Changing an antibody Fv against a bacterial ABM domain-containing protein

The starting design was an antibody Fv modelled against a mostly helical face of a bacterial ABM domain-containing protein. All structures and effects on binding described here were calculated, not measured. Numbering is sequential along each chain.

Target: MPITRFIYITIDPADVDKAVDIWKKECGPLMIQQKGCISERLLRSRDAHEFISCSEWDSEADIEMYAHSDAHAEIVRHTRRLKGAKAEVKLYEAVT

Starting design: VH: EVKLEESGGGLVQPGGSMKLSCVASRFAAKWLTFNWVRQSPEKGLEWVAQIRTKIFGYATHYAESVKGRFTISRDDSKSSVYLQMNNLRAEDTGIYYCTGFSSVNWGQGTLVTVSA VL: DIVMTQAAPSVPVTPGESVSISCRSSKSLDEDIDYSFLYWFLQRPGQSPQLLIYRVSKRASGVPDRFSGSGSGTAFTLRISRVEAEDVGVYYCMQQEHYPYTFGAGTKLELK

Structure prediction before any mutation:
């Protein structure tokens, strides 16, 4: 059963362009190459300094493997440059 | 679950050579960064070497104590990781574990004894 | 090299007690708790080490919630509430922030 993973990200307004750049150049390309990652996108709020990282995965087990992977570690190292950022992760399964 | 199994340990004289192998189950190996970690009474747990995945160019890293003497390698088609150990010293004695930090398990270890 | 220090070589406990195990690094690992690459392992007698906690506070799959990690910078703590007989073994901290990766010397948890 595919799992949709949302990361809800709140960020300092001054870092918005930096965050988009880091994701486009560093984070997204690593994530899409991981076992079981079907798709990924970064969504920007039209009204607030918030983002949603939206990714689809073949299974929760693949997400678990990713959490321990080199790729995830590198993504964490890149996102540290976004000081003050807060993130919340939620997992969903499609019911339709 | 990925399972790891080490082999190739044994007794060797100082200055000798030995090659350790680690087999990963279920063709999971290509997705994992692998490390060798050794354990001895004198030094406890000691990280020895790492080899990264294809995405990272199979980059390797070594503890200073083994640089130039040990070589880590992998063959993803055989789900295997290797540690070639040359010019062995007494302080290389220990149990050698193959680990994937993207997995929940360590191997069971293989004993290497370097003794005159 | 970053030296990881576990000051207590052993900690005796009574089943049902709570205990804390400390680990200190010789350099700051990062002040942001979510980004520090600080790990905890348990090695039970006769077994290989197993992962308990990754990145300071996140439990590995299958690890009971009575295990928790905390800390930042140079000071880190593993807490075990309601210790059980199966918790006996040696607890190691490890940093993966900078090569070479380094472990603490271990803290042995012993039942009284």

Heavy-chain T33 and R52 held target D70, with R52 also pairing with E74. Heavy-chain F56 lay against target L30, D70, A71 and E74, while W31 and I55 covered Q33 through K35. Light-chain F37 rested on target A73, V76 and R77, and light-chain D30 and E97 formed salt bridges with R80.

1. Light-chain F37D gave a large predicted loss. This CDR-L1 ring had covered target A73, V76 and R77, and the aspartate variant could not be placed reliably. A small carboxylate probably suited that largely nonpolar patch poorly, despite the nearby arginines.

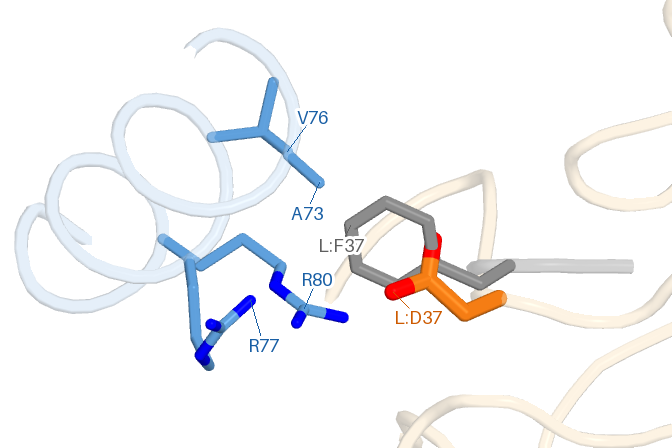
Light-chain F37D near target A73, V76, R77 and R80, with the old side chain gray, the new one orange and the target blue. In every panel, a dashed line is a polar contact in that particular model; only those that persist from model to model count as bonds in the text.

2. With heavy-chain L32V and light-chain F37I, the modelled interface deteriorated sharply. No dependable pose emerged. L32 had made no stable target contact, so suspicion fell on F37I, whose branched side chain could not mimic a flat ring, though the changes were not separated.

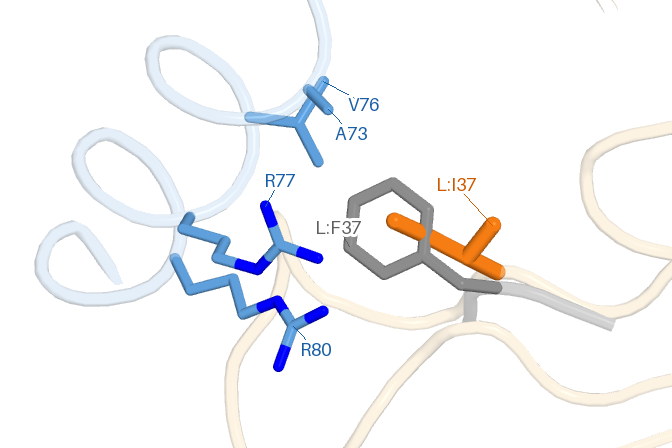
Light-chain F37I, overlaid on the earlier pose, near target A73, V76 and R77.

3. Heavy-chain R52H with light-chain Y54R was strongly disfavored by the calculation. R52 in CDR-H2 had paired with target D70 and E74, and framework Y54 had touched H68. The new binding mode was uncertain, and either replacement could have been responsible.

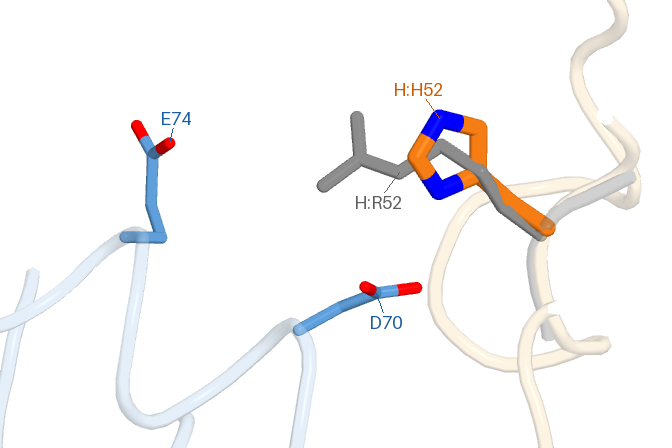
Heavy-chain R52H beside target D70 and E74.

4. Light-chain F37Y was far inferior by the score. One added hydroxyl left the model without a convincing pose, suggesting little room for a polar tip where phenylalanine met target A73, V76 and R77.

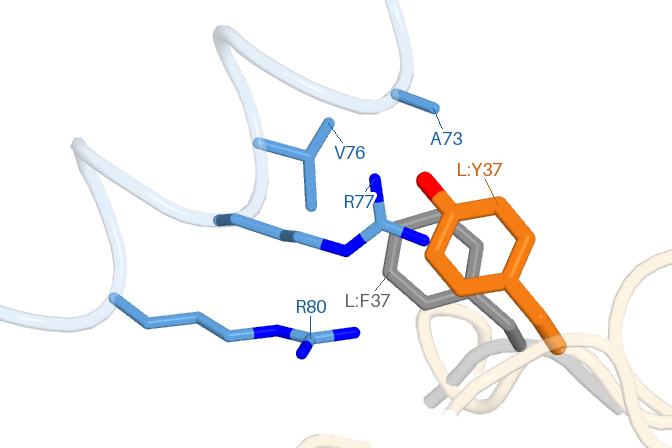
Light-chain F37Y beside target A73, V76, R77 and R80.

5. Heavy-chain R52L and F101Y left the score about level, so the incumbent stayed. Leucine touched target D70 but gave up both salt bridges. In CDR-H3, F101 had only grazed target H68, whereas tyrosine lay against M65, H68 and S69. A gain may have offset a loss.

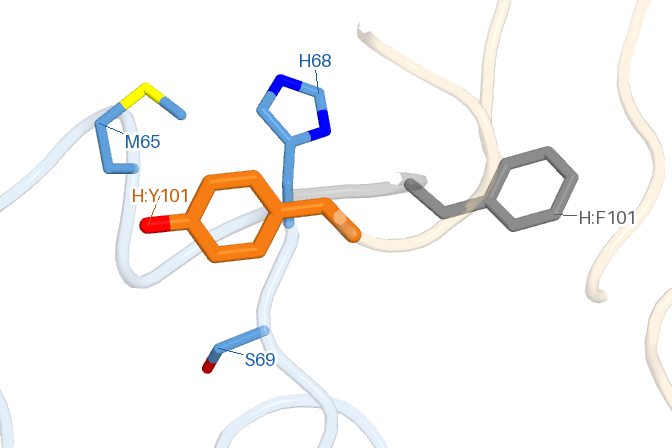
Heavy-chain F101Y near target M65, H68 and S69.

6. Heavy-chain R52Y with S102R produced a large predicted loss. The changes removed the charge facing target D70 and E74 and put a long side chain where serine had skimmed H68. Crowding was plausible, but the pose was too uncertain to tell.

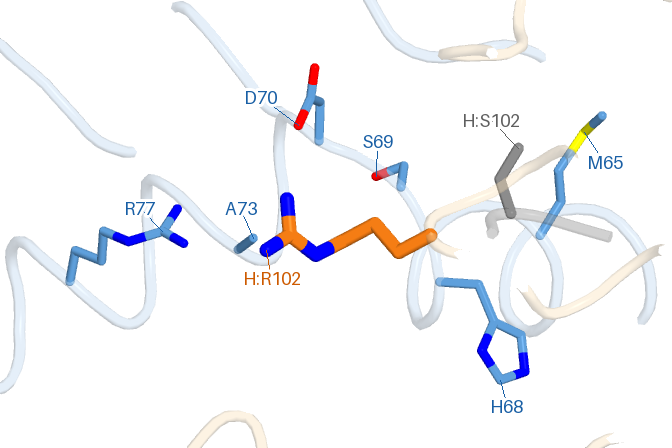
Heavy-chain S102R, superimposed on the earlier pose, near target H68, S69 and D70.

7. Heavy-chain F56K with S102T was far inferior by the score, and no reliable placement was found. Lysine might have complemented target D70 and E74, but it probably could not replace the CDR-H2 ring's coverage of L30 and A71. Threonine's extra methyl near H68 may also have mattered.

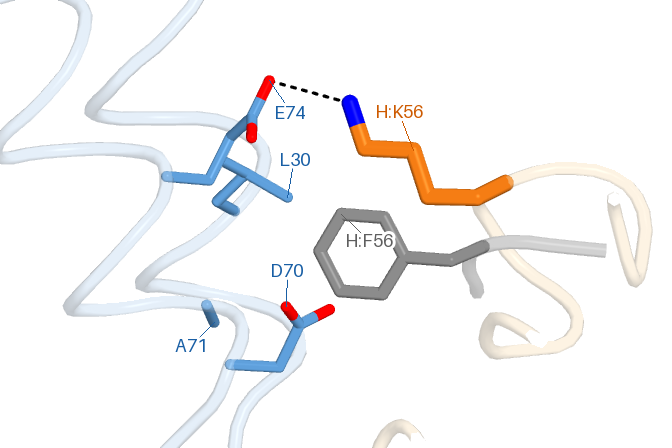
Heavy-chain F56K near target L30, D70, A71 and E74.

8. Light-chain F37W with R55H was disfavored by the calculation. R55 in CDR-L2 had only brushed target H72 and V76, while tryptophan enlarged a ring already seated on the helix. It may have been too bulky, though the pose remained unresolved.

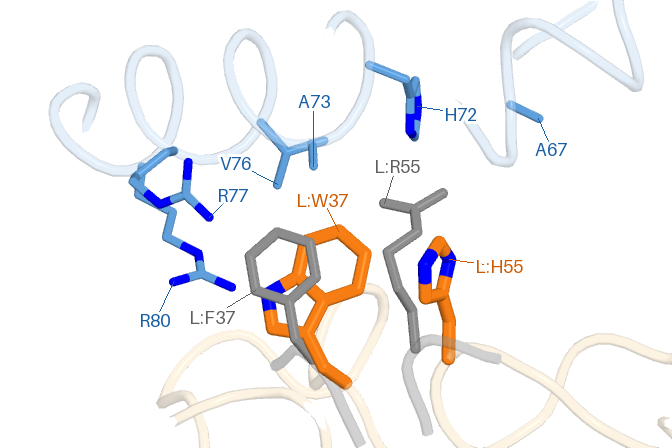
Light-chain F37W and R55H near target H72, A73, V76 and R77.

9. With heavy-chain L32I and light-chain Y35E, the modelled interface improved greatly, and this candidate became the incumbent. Light-chain E35 lost the tyrosine's packing on target V76 and R80 but kept the backbone hydrogen bond to R80, whose positive charge it may have complemented. Heavy-chain I32 made no stable target contact, yet heavy-chain F27 now reached K35 and M65, and S102 gained a backbone-to-backbone hydrogen bond with H68. Neither change could be credited alone.

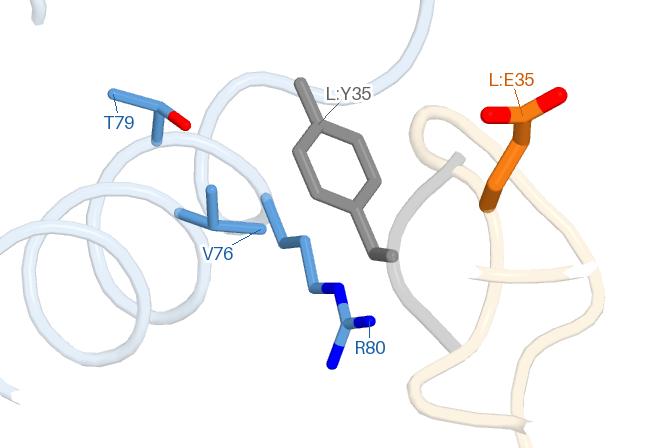
Light-chain Y35E near target V76, T79 and R80.

10. Light-chain I33V made no appreciable predicted difference and was not kept. Isoleucine had touched target R80 and A85, whereas valine had no lasting contact, so that CDR-L1 packing seemed dispensable.

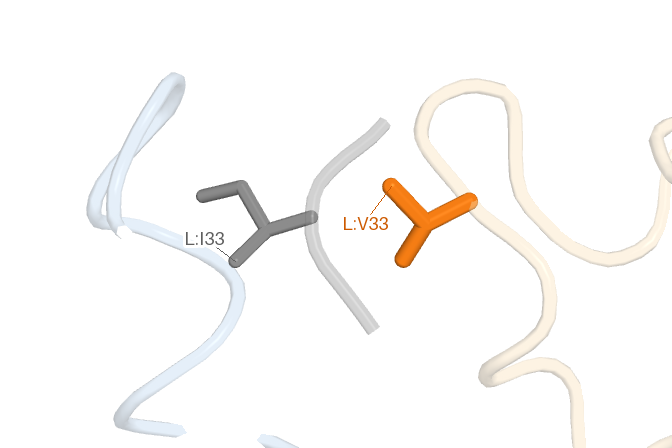
Light-chain I33V, with the old binder laid onto the new pose and no target residue close enough to draw.

11. Heavy-chain R52N with S102H brought a large predicted loss. Both new residues hydrogen-bonded to target D70, but the salt bridges to D70 and E74 and the backbone bond to H68 disappeared. The new bonds were apparently poor compensation.

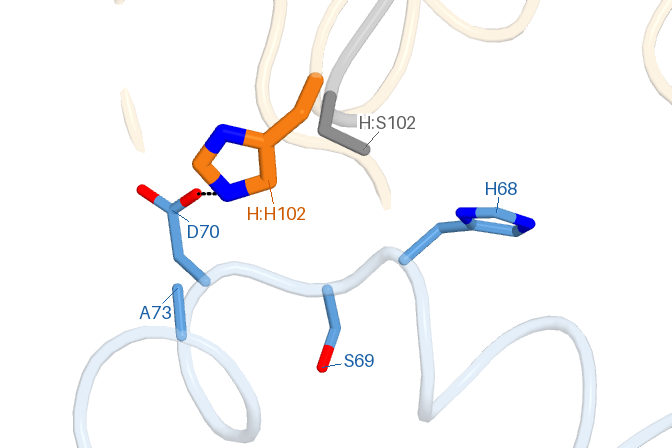
Heavy-chain S102H near target H68, S69, D70 and A73.

12. Heavy-chain F101N was superior by the score and was carried forward. Phenylalanine had rested on target M65 and H68, while asparagine sat against H68 and S69. Heavy-chain I32 took over the M65 contact as F27 withdrew. A compact amide probably suited this polar spot.

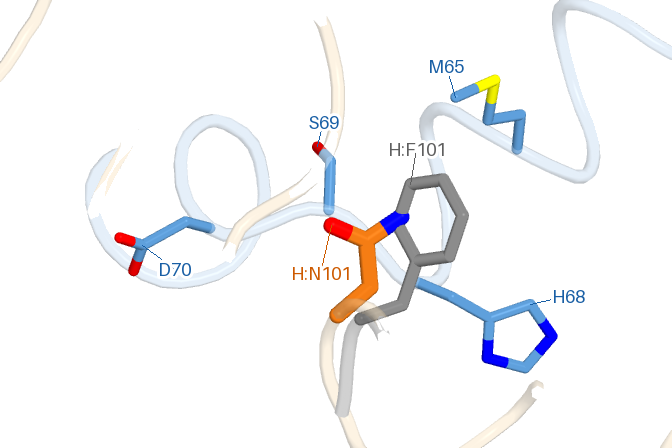
Heavy-chain F101N near target M65, H68, S69 and D70.

13. Under light-chain F37Y and R55G, the modelled interface deteriorated severely. Tyrosine retained target A73 but lost V76 and R77, and glycine gave up the arginine's packing on V76. Heavy-chain N101 also left H68 and S69, suggesting that the disturbance spread across both chains.

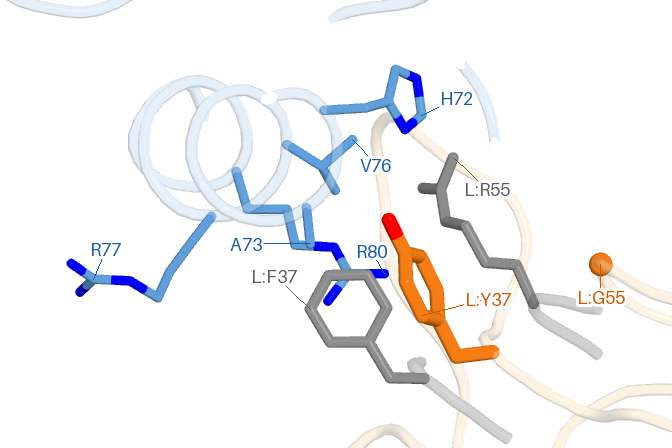
Light-chain F37Y and R55G near target A73, V76 and R77.

14. Heavy-chain A28I with light-chain Y54E was inferior by the score. Isoleucine in CDR-H1 packed against target K35 and M65, where alanine had hardly reached M65, and glutamate replaced ring packing on H68 with a hydrogen bond. However, heavy-chain S102 lost its backbone bond to H68 and light-chain D30 its salt bridge to R80, which may have outweighed the additions.

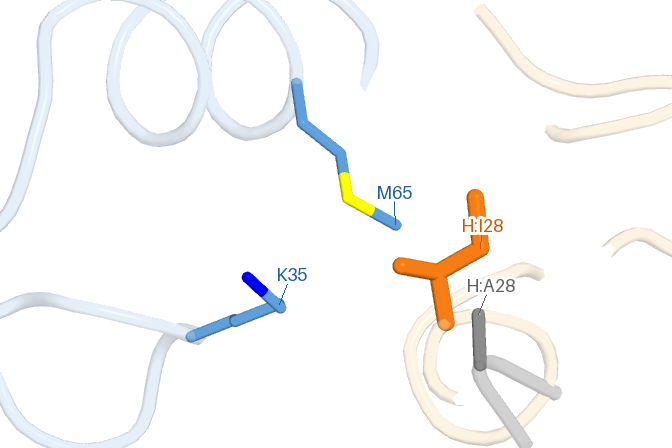
Heavy-chain A28I beside target K35 and M65.

15. Light-chain Y101F was neutral in the calculation, leaving the incumbent in place. Neither ring at this CDR-L3 position held a steady target contact, so the hydroxyl appeared unimportant.

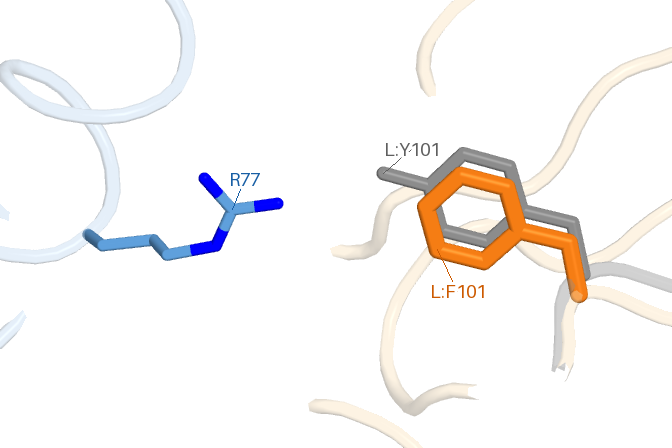
Light-chain Y101F near target R77.

16. Heavy-chain N101V led to a predicted loss. Valine touched target M65 and H68 instead of H68 and S69, while heavy-chain I32 lost M65 and S102 lost its backbone bond to H68. The branched, nonpolar side chain may have shifted CDR-H3.

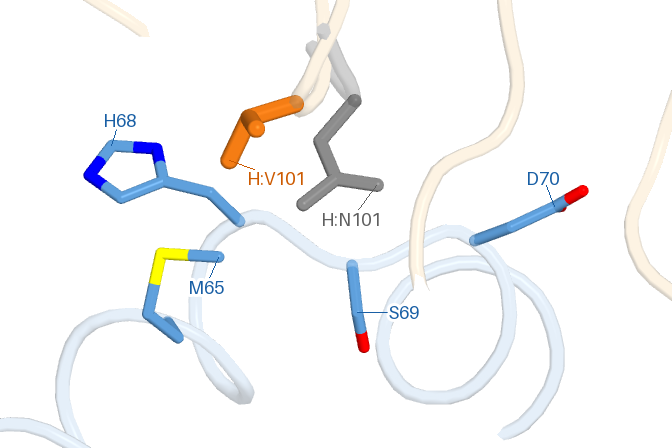
Heavy-chain N101V near target M65, H68 and S69.

17. The calculation disfavored heavy-chain N101L with light-chain Y101R. Leucine lost the asparagine's contacts with target H68 and S69, and the heavy-chain S102 backbone bond vanished again. The new arginine, replacing a tyrosine with no stable contact, sat near target R77 and may have been repelled.

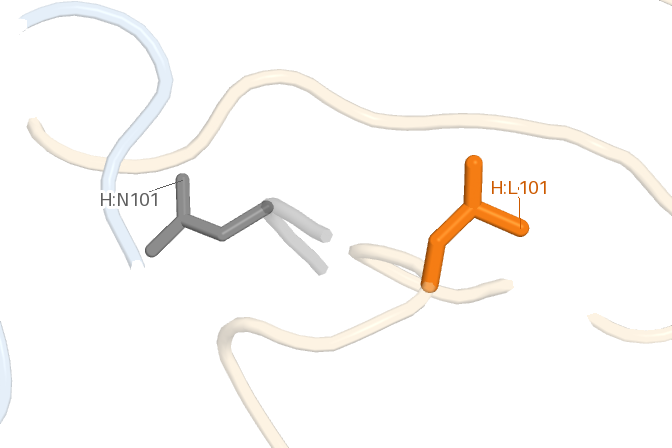
Heavy-chain N101L, with the old binder overlaid on the new pose and no target residue near enough to show.

18. With heavy-chain I55L and light-chain F37Y, the modelled interface deteriorated. Leucine moved from target Q33 to L30, which heavy-chain F56 lost. Tyrosine kept A73 and V76 but not R77, and the heavy-chain S102 backbone bond was absent. The outcome agreed with the earlier F37Y results, though I55L may have contributed.

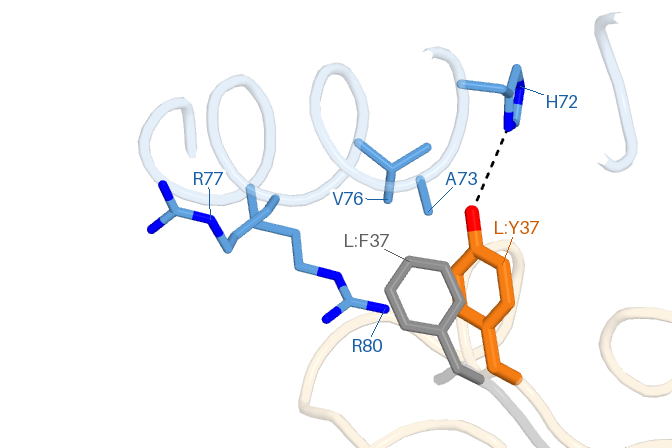
Light-chain F37Y near target A73, V76 and R77.

The best design was candidate 12, carrying heavy-chain L32I and F101N and light-chain Y35E. It was far superior to the start by the score, and its interface was modelled with confidence.

Final design: VH: EVKLEESGGGLVQPGGSMKLSCVASRFAAKWITFNWVRQSPEKGLEWVAQIRTKIFGYATHYAESVKGRFTISRDDSKSSVYLQMNNLRAEDTGIYYCTGNSSVNWGQGTLVTVSA VL: DIVMTQAAPSVPVTPGESVSISCRSSKSLDEDIDESFLYWFLQRPGQSPQLLIYRVSKRASGVPDRFSGSGSGTAFTLRISRVEAEDVGVYYCMQQEHYPYTFGAGTKLELK

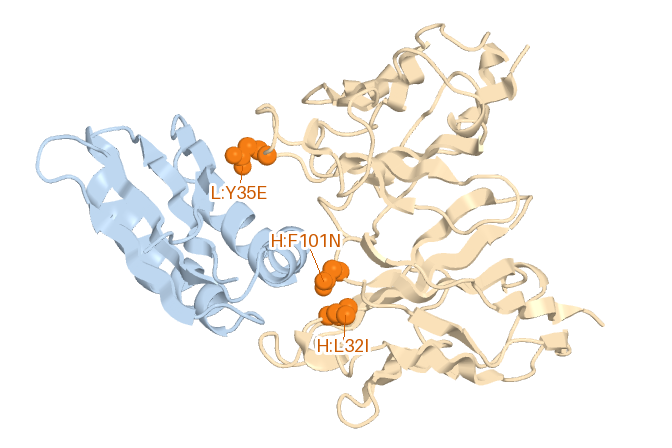
The whole final complex, with the target pale blue, the binder pale orange and the changed side chains as orange spheres.

The predictions favored phenylalanine at light-chain 37, against target A73, V76 and R77. Every candidate replacing it fared worse, although only aspartate and tyrosine were tested alone. Around target R80 they favored acidic light-chain D30, E35 and E97, with E35 having arrived together with heavy-chain I32.

At target H68 and S69, the calculation preferred asparagine at heavy-chain 101 over phenylalanine or valine, next to a small S102 whose backbone bonded to H68. The best model also kept heavy-chain W31 and I32 on M65, F56 over L30 and A71, and T33 and R52 on the acidic D70 and E74 patch, although one paired change tolerated leucine at 52.

The predictions argued against replacing light-chain F37, enlarging heavy-chain S102 or adding positive charge near target R77, the last two on evidence from paired changes only. They also gave little reward for new contacts that came at the cost of the backbone bond to H68.